# Substitutions in an antibody Fv against a HicA family toxin

The target was an addiction module toxin of the HicA family, from Chloroflexota.

Target sequence: MTRLPQIKGDRLVKALQKKDWYIDRSHGSHVIMRNDNKPGSKVVIPVHNKPIKPGILSNILKTTELTIEEIKGLL

Starting Fv, numbered sequentially along each chain: VH: EVQLVESGGGLVQPGGSLRLSCAASGYESKSAPFHWVRQAPGKGLEWVGYNYAKRGESNYNEKFKGRFTISSDKSKNTAYLQMNSLRAEDTAVYYCSRNDKSFPLAYWGQGTLVTVSS VL: DIQMTQSPSSLSASVGDRVTITCRASQAVYIFLAWYQQKPGKAPKLLIYSSDELHTGVPSRFSGSGSGTDFTLTISSLQPEDFATYYCQEAWVAPSTFGQGTKVEIK

Predicted structure:
């Protein structure tokens, strides 16, 4: 629980862009990202002034196949 | 080498129509949207809109009130700007531009001039 | 629509000067802000994306900062080739909008 960092959505978008994820479109307050090296994949990033909820962050890490340590190194 | 080449500009009378083309070549930009940006003589940049063929989406600056339509042909890697009911204030250089994956408008053509005059 | 206000509209500077240009959005655009350089008769050229990331090939004397509504482009030591007009652009929502531009001239 407390091991997950407090990351805002816009910072996570920027980190994922460094790992070949690109913004496909935005929808309301959400950014949809894709990666051509992972066909059919997408992640949905809520962009607010508050950090991403831990459950959402966990799902994003699972889908992108990135570790917490890798994401922290990209911030 | 990525290239964007606009064509179809020229002189047209008020009330007329004109279709601009933007041919993309080089880097395989398979899914990135095509944008149109215009610049009136001596003025700043004004976003016209985009077409994102992958999602069948277009979005426009409301200023043009349905007079302009942006489309694209993915098989030809070409975008189009259809301009109808042209007015003198539509006189501008029209640029086409595209995102690179992680960048906003990374690739630009050299522009094509549209002059609307009687 | 989001309005983007740049300041100053123009400035005069000497080679070697530190130059700062600001851009303010009428609504939050978070970090989704880009900067472009345009020389007369040429298409714009992307300098900075995501508020502070340099585009490939852009000299390190260019830097960006800011998030939310207030953004800054800085040229740490102005070079002769940097005299141009600079535009910010928000890339958060459609319609995407540009600032009105800042012309940087040689003094």
């Amino acid at each position: 629980m407390t091991r997950l960092p407090q990351i805002k959505g816009d910072r996570l978008v920027k980190a994922l862009q460094k790992k070949d994820w690109y913004i496909d479109r935005s929808h309301g307050s959400h950014v949809i990202m894709r990666n051509d090296n992972k066909p059919g994949s997408k992640v949905v990033i809520p962009v607010h002034n508050k950090p991403i909820k831990p459950g959402i962050l966990s799902n994003i890490l699972k889908t992108t196949e990135l570790t917490i340590e890798e994401i922290k190194g990209l911030l | 080498e990525v290239q964007l080449v606009e064509s179809g500009g020229g002189l047209v009378q008020p009330g007329g129509s004109l279709r601009l083309s933007c041919a993309a070549s080089g880097y395989e930009s398979k899914s990135a949207p095509f944008h149109w940006v215009r610049q009136a003589p001596g003025k700043g940049l004004e976003w016209v809109g985009y077409n994102y063929a992958k999602r069948g989406e277009s979005n426009y600056n409301e200023k043009f009130k349905g007079r302009f339509t942006i489309s694209s042909d993915k098989s030809k890697n070409t975008a189009y700007l259809q301009m109808n009911s042209l007015r003198a204030e539509d006189t501008a250089v029209y640029y086409c531009s595209r995102n690179d994956k992680s960048f906003p408008l990374a690739y630009w053509g050299q522009g094509t001039l549209v002059t609307v005059s009687s | 629509d989001i309005q983007m206000t740049q300041s100053p509209s123009s400035l005069s500077a000497s080679v070697g000067d530190r130059v700062t240009i600001t851009c303010r959005a009428s609504q939050a655009v978070y970090i989704f802000l880009a900067w472009y350089q345009q020389k007369p008769g040429k298409a714009p050229k992307l300098l900075i994306y995501s508020s502070d990331e340099l585009h490939t090939g852009v000299p390190s004397r260019f830097s960006g900062s800011g998030s939310g509504t207030d953004f800054t482009l800085t040229i740490s030591s102005l070079q002769p080739e940097d005299f141009a007009t600079y535009y910010c652009q928000e890339a958060w929502v459609a319609p995407s909008t540009f600032g009105q531009g800042t012309k940087v001239e040689i003094k």

All structures and binding effects described here were computed rather than measured.

## VH Tyr52→Ala / VL Glu53→Gln

In the starting design, VH Tyr52 in CDR-H2 lay against target Asp24 and hydrogen-bonded to it. VL Glu53 in CDR-L2 formed salt bridges with target Lys14 and Lys18. Modeled together, the two substitutions appeared to impair binding severely.

The mutant had no reliable pose, so its contacts could not be read. Alanine lacks the ring and hydroxyl of tyrosine, and glutamine lacks the charge of glutamate; either loss could have been responsible.

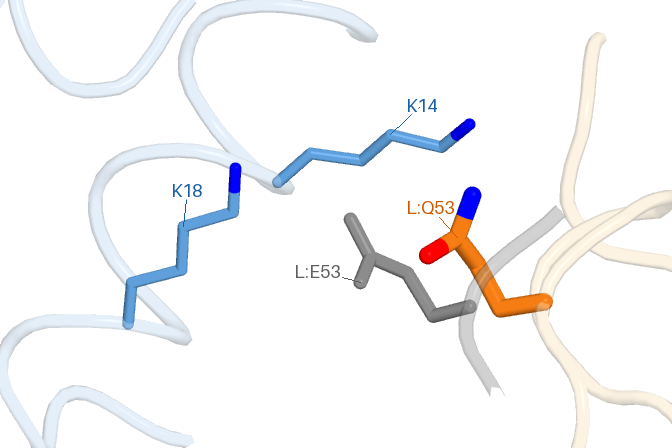
VL Glu53→Gln beside target Lys14 and Lys18, with the old side chain in gray, the new one in orange and target residues in blue. Throughout, dashed lines are the polar contacts of just the one model drawn; the discussion ignores those that don't recur across predictions.

## VL Tyr30→Arg / VL Phe32→Asn

Both aromatic residues belonged to CDR-L1. VL Tyr30 rested on target Asp10, Val47 and His48, and VL Phe32 on target Asp10, Val13 and Ile23. The computed outcome, relative to the best design so far, was strongly negative for binding.

No dependable complex emerged. Polar side chains are poor partners for valine and isoleucine, so the mutant probably gave up nonpolar packing.

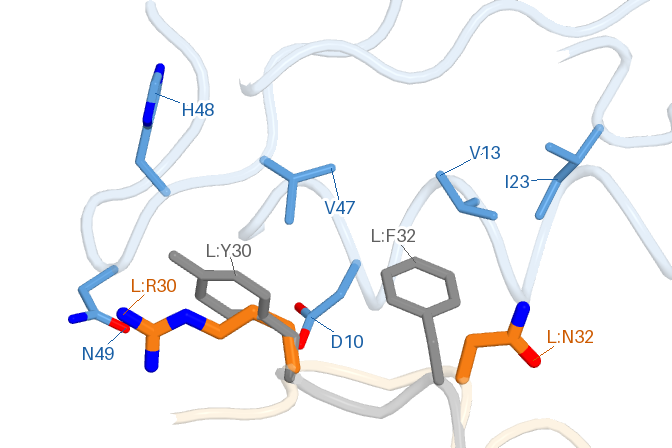
VL Tyr30→Arg / VL Phe32→Asn, overlaid on the earlier pose, with target Asp10, Val13, Ile23, Val47 and His48.

## VL Tyr30→Ile / VL Ile31→Arg

Next to VL Tyr30 and its patch around target Val47, VL Ile31 touched target Asp10 and Lys14. Predictions placed this mutant far below the best design so far.

Its placement on the target was uncertain. Isoleucine is nonpolar but cannot reproduce a broad, flat ring, and arginine may have been repelled by target Lys14.

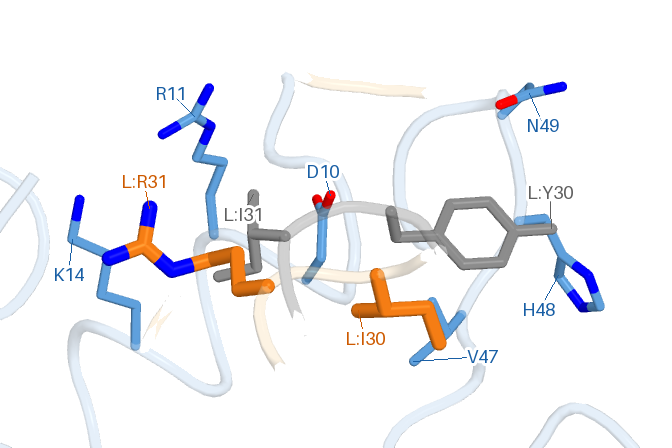
VL Tyr30→Ile / VL Ile31→Arg, overlaid on the earlier pose, with target Asp10, Arg11, Lys14, Val47 and His48.

## VH Tyr52→Leu / VL Glu53→Lys

This mutant altered the tyrosine that met target Asp24 and the glutamate that paired with target Lys14 and Lys18. With both substitutions introduced, predicted affinity fell sharply.

The modeling did not settle on a binding mode. A lysine facing two target lysines would turn attraction into repulsion, while the leucine side chain could offer target Asp24 no hydrogen bond.

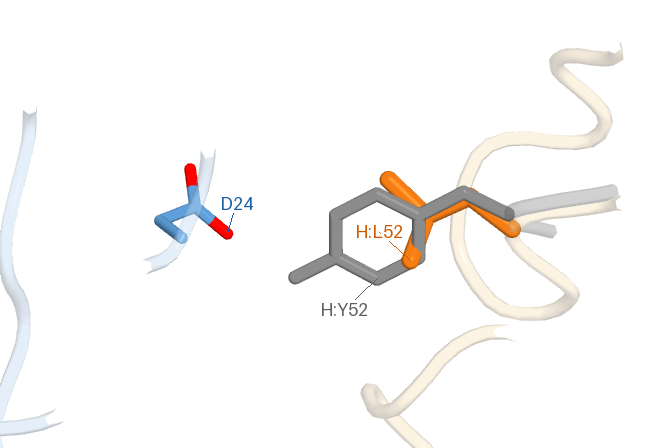
VH Tyr52→Leu, overlaid on the earlier pose, with target Asp24.

## VH Tyr52→Phe / VH Glu57→Ser

VH Tyr52 hydrogen-bonded to target Asp24, whereas VH Glu57, also in CDR-H2, only grazed target Arg25. In the model, the paired substitutions appeared to weaken binding.

Again there was no trustworthy pose. Phenylalanine keeps the ring, so the missing hydroxyl may have mattered, but so may the removal of a negative charge near target Arg25.

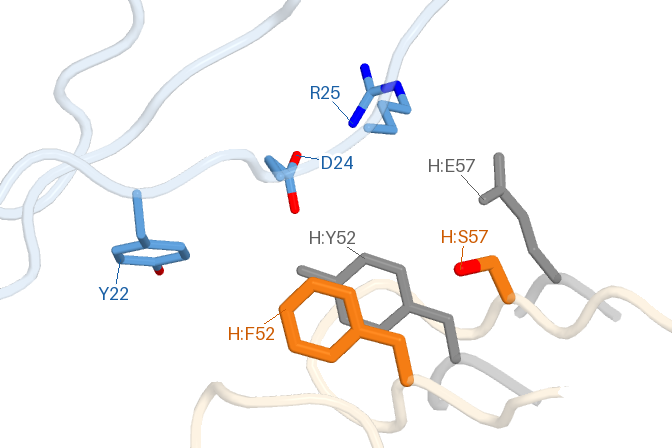
VH Tyr52→Phe / VH Glu57→Ser with target Tyr22, Asp24 and Arg25.

## VH Lys54→Ala / VL Tyr30→Lys

VH Lys54 in CDR-H2 made a hydrogen bond to target Tyr22 and a salt bridge with target Asp24, although it sat near the like-charged target Arg34. VL Tyr30 covered target Asp10, Val47 and His48. Against the best design so far, the computed effect on binding was unfavorable.

The mutant could not be positioned with confidence. Alanine cannot make either polar interaction, and a flexible lysine was probably a poor replacement for the ring.

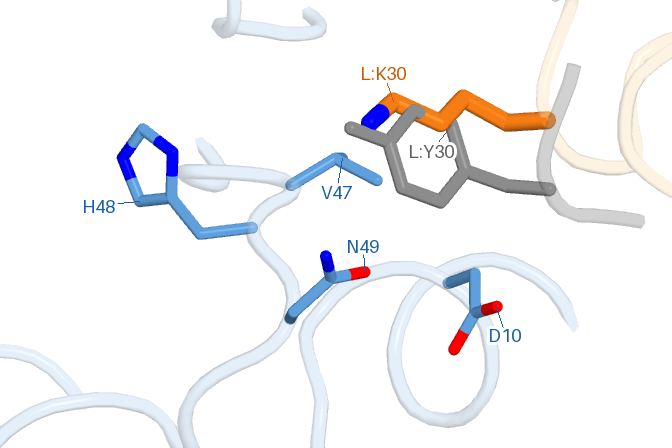
VL Tyr30→Lys with target Asp10, Val47, His48 and Asn49.

## VL Ile31→Glu / VL Glu53→Trp

Both original residues contacted target Lys14; VL Ile31 also touched target Asp10, and VL Glu53 reached target Lys18. The mutant ranked well below the best design so far in predicted binding.

Its contacts remained unresolved. Tryptophan cannot form the two salt bridges, and a glutamate at VL position 31 may have been too close to target Asp10 to compensate.

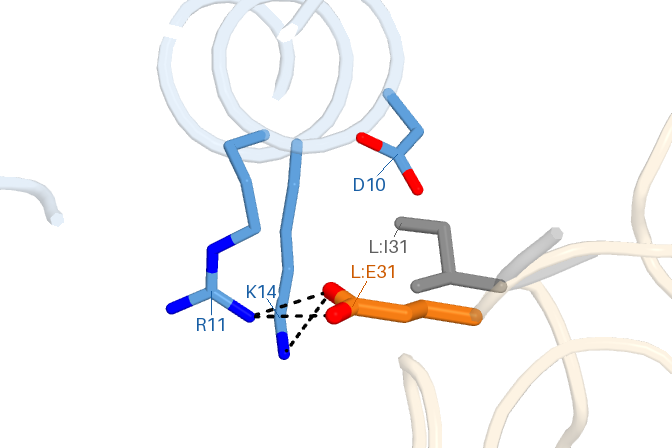
VL Ile31→Glu with target Asp10, Arg11 and Lys14.

## VH Ser102→Lys / VL Tyr30→Asp

VH Ser102 in CDR-H3 hydrogen-bonded to the backbone of target Gln17, and VL Tyr30 lay over target Asp10, Val47 and His48. Once these substitutions were made, the expected affinity dropped steeply.

No credible pose was found. Lysine may have been too long for a site where serine approached the backbone, and aspartate would replace a ring with a negative charge beside target Asp10.

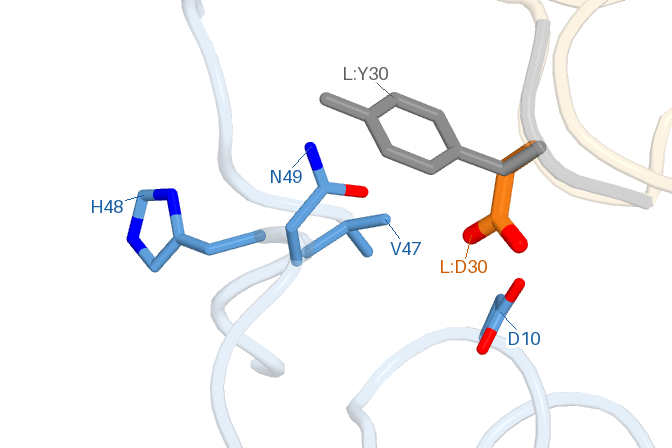
VL Tyr30→Asp, overlaid on the earlier pose, with target Asp10, Val47, His48 and Asn49.

## VL Phe32→Trp / VL Glu53→Gln

VL Phe32 sat against target Asp10, Val13 and Ile23, while VL Glu53 paired with target Lys14 and Lys18. Modeling of this combination suggested greatly impaired binding.

The geometry of the complex was unclear. The larger indole may have crowded the site, but the neutralized glutamate, shared with the first mutant, could explain the result by itself.

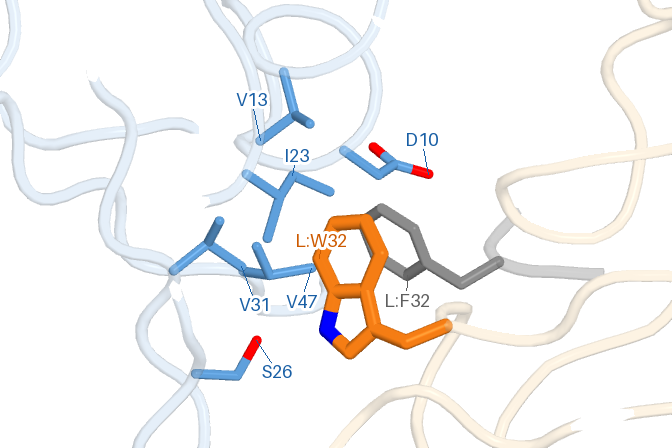
VL Phe32→Trp with target Asp10, Val13, Ile23, Val31 and Val47.

## VH Lys101→Arg / VL Phe32→Tyr

VH Lys101 in CDR-H3 lay along target Tyr22 and formed a salt bridge with target Asp36. VL Phe32 contacted target Asp10, Val13 and Ile23. The computed result was much poorer binding than for the best design so far.

Although both substitutions were conservative, no reliable pose survived. An added hydroxyl among nonpolar residues, or a bulkier charged group beside target Tyr22, might have disturbed a close fit.

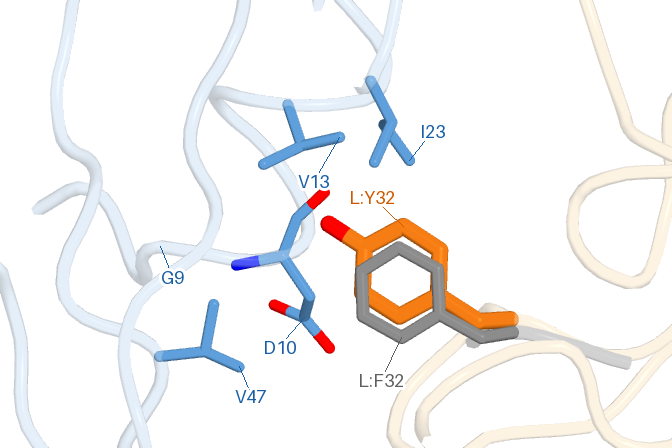
VL Phe32→Tyr, overlaid on the earlier pose, with target Asp10, Val13, Ile23 and Val47.

## VH Arg55→Asp / VL Ile31→Thr

VH Arg55 in CDR-H2 formed a salt bridge with target Asp24, but it also pressed against target Arg25 and lay near target Arg34, both positive like itself. VL Ile31 touched target Asp10 and Lys14. Predictions put the mutant far above the best design so far, and both substitutions were carried forward.

VH Asp55 formed a salt bridge with target Arg25, and VL Thr31 kept the contact with target Lys14. VH Tyr52 traded its earlier contacts with target Asp24 for a hydrogen bond to that residue's backbone and packing against target Arg25. VH Glu57 gained a hydrogen bond to target His27, and VH Ser102 now bonded to the side chain of target Gln17.

Turning repulsion near target Arg25 into attraction was a plausible cause, although the contribution of the threonine could not be separated.

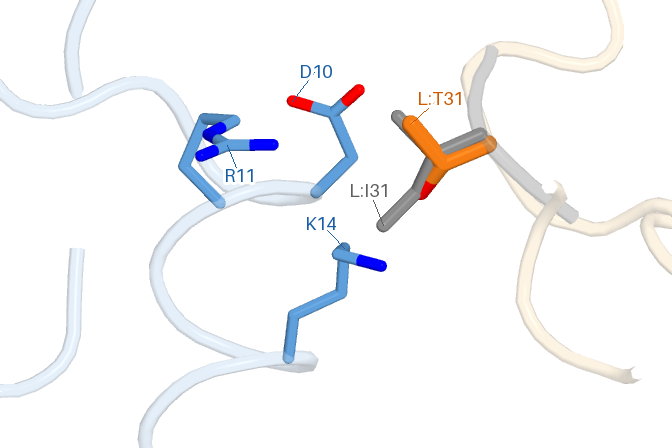
VL Ile31→Thr with target Asp10, Arg11 and Lys14.

## VH Lys54→Tyr / VL Phe32→Gly

In the updated design, VH Lys54 was notable only for lying near the like-charged target Arg34. VL Phe32 packed against target Asp10, Val13 and Val47. With these substitutions in place, predicted affinity declined.

The binder shifted on the target. VH Tyr54 met target Pro39 and Gly40, and VH Ala32, Pro33 and Tyr50 picked up contacts. However, VL Gly32 made no stable contact, and both VH Tyr52 and VH Asp55 lost hold of target Arg25. Removing the phenyl ring may have freed the Fv to slide into a less favorable position.

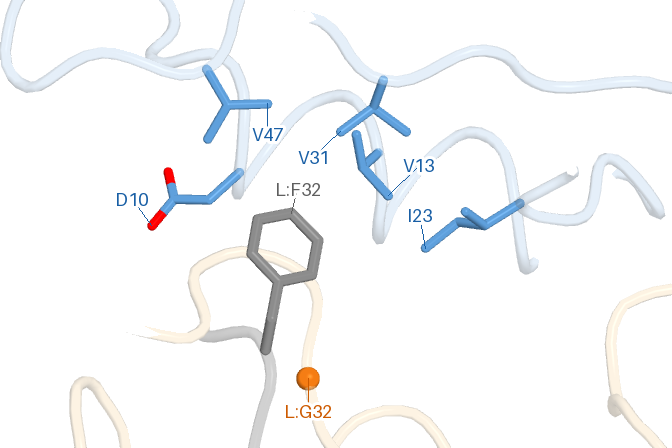
VL Phe32→Gly with target Asp10, Val13, Ile23, Val31 and Val47.

## VH Tyr52→Asn / VH Glu57→Ala

VH Tyr52 bonded to the backbone of target Asp24 and lay against target Arg25. VH Glu57 now made a salt bridge with target Arg25 and a hydrogen bond to target His27. As modeled, the substitutions appeared to damage binding badly.

The mutant lacked a convincing pose. It had lost both a ring and a charge around target Arg25, which probably undid much of the CDR-H2 interface.

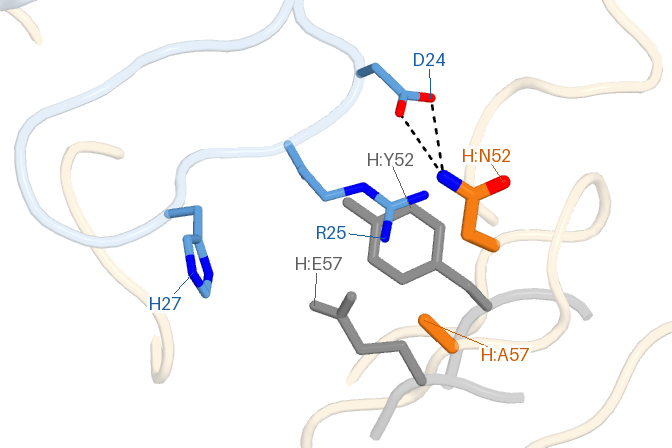
VH Tyr52→Asn / VH Glu57→Ala with target Asp24, Arg25 and His27.

## VL Ser50→Gln / VL Trp92→Phe

VL Ser50 in CDR-L2 made a backbone hydrogen bond with target Lys14 and another hydrogen bond with target Gln17. VL Trp92 in CDR-L3 packed against target Ser29 and Val47 and had a backbone hydrogen bond with target Ser26. The computed outcome was positive for binding, and this mutant became the best design so far.

VL Gln50 kept both hydrogen bonds and added packing against target Lys14, while VL Phe92 preserved the contacts of the tryptophan. VL Thr31 gained contact with target Asp10, though VH Ser102 lost a hydrogen bond to the backbone of target Ile23. The longer glutamine may have filled the interface better, or the smaller ring may have seated more easily.

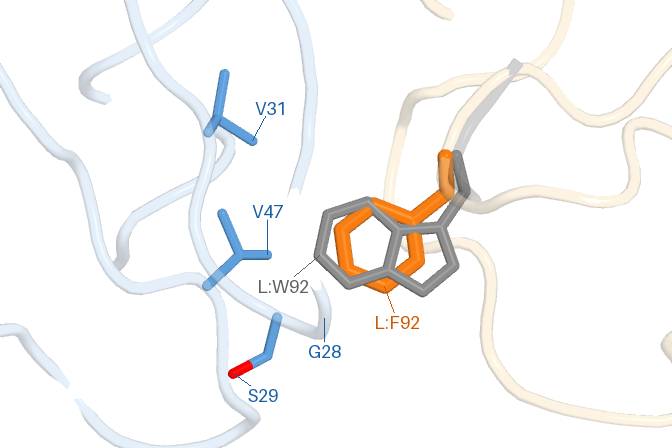
VL Trp92→Phe with target Gly28, Ser29, Val31 and Val47.

## VL Tyr30→Val / VL Phe92→Val

VL Tyr30 spanned target Asp10, Val47, His48 and Asn49, and VL Phe92 rested on target Ser29 and Val47. In predicted binding, the mutant came out below the best design so far.

VL Val30 reached only target Val47. VL Val92 kept the backbone hydrogen bond with target Ser26 but packed against target Ile23 instead. VL Thr31 and VH Ser102 each gained a hydrogen bond, yet VL Thr31 lost its packing on target Lys14, and VL Phe32 lost target Asp10 and Ile23. The valines were probably too small to cover the surface the rings had occupied.

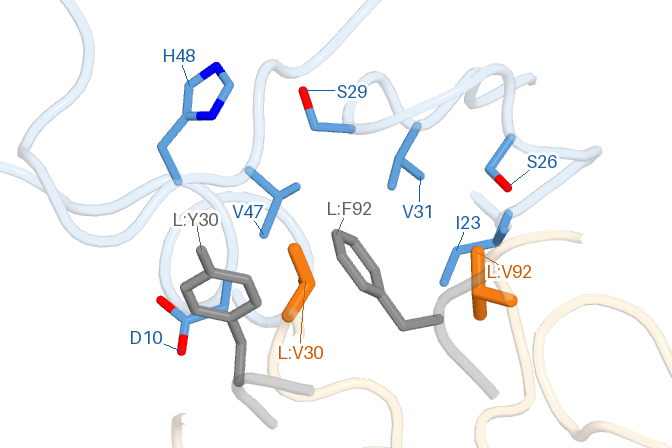
VL Tyr30→Val / VL Phe92→Val with target Asp10, Ile23, Ser26, Ser29, Val47 and His48.

## The final design

The best design overall carried VH Arg55→Asp / VL Ile31→Thr / VL Ser50→Gln / VL Trp92→Phe. It was predicted to bind far better than the starting Fv, with a confidently modeled interface.

Final sequence: VH: EVQLVESGGGLVQPGGSLRLSCAASGYESKSAPFHWVRQAPGKGLEWVGYNYAKDGESNYNEKFKGRFTISSDKSKNTAYLQMNSLRAEDTAVYYCSRNDKSFPLAYWGQGTLVTVSS VL: DIQMTQSPSSLSASVGDRVTITCRASQAVYTFLAWYQQKPGKAPKLLIYQSDELHTGVPSRFSGSGSGTDFTLTISSLQPEDFATYYCQEAFVAPSTFGQGTKVEIK

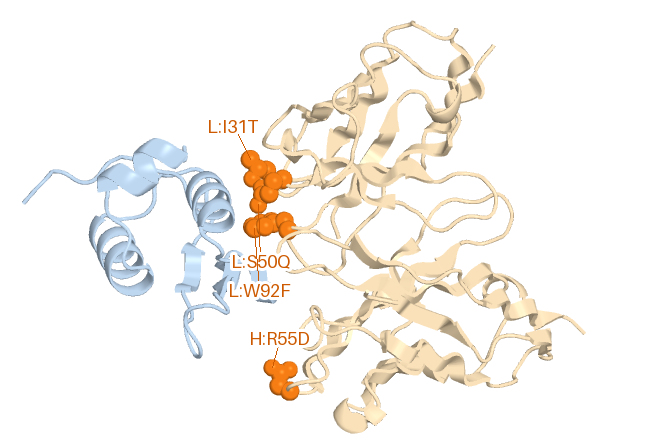
The final complex, with the target in pale blue, the binder in pale orange and side chains that differ from the start as orange spheres.

## What the predictions favored on this target

Because substitutions were always made in pairs, these preferences are inferences. The predictions favored aromatic rings at VL Tyr30, Phe32 and Phe92, covering target Val13, Ile23, Val31, Val47 and their neighbors. They also favored acidic residues opposite the target's positive charges: VH Asp55 and Glu57 at target Arg25, and VL Asp52 and Glu53 at target Lys14, with the glutamate also reaching target Lys18.

Neutral polar side chains suited VL Thr31, VL Gln50 and VH Ser102, along target Asp10, Lys14 and Gln17. VH Tyr52 supplied both packing and a hydrogen bond at target Asp24 and Arg25, and VH Lys101 provided a positive charge for target Asp36.

The changes to avoid, on these predictions, were positive charge facing target Arg25 or Lys14, a charged residue at VL position 31, and loss of the acids at VL position 53 or VH position 57. Every mutant that replaced VH Tyr52, VL Tyr30 or VL Phe32 also fared worse, even when the replacement was another aromatic residue.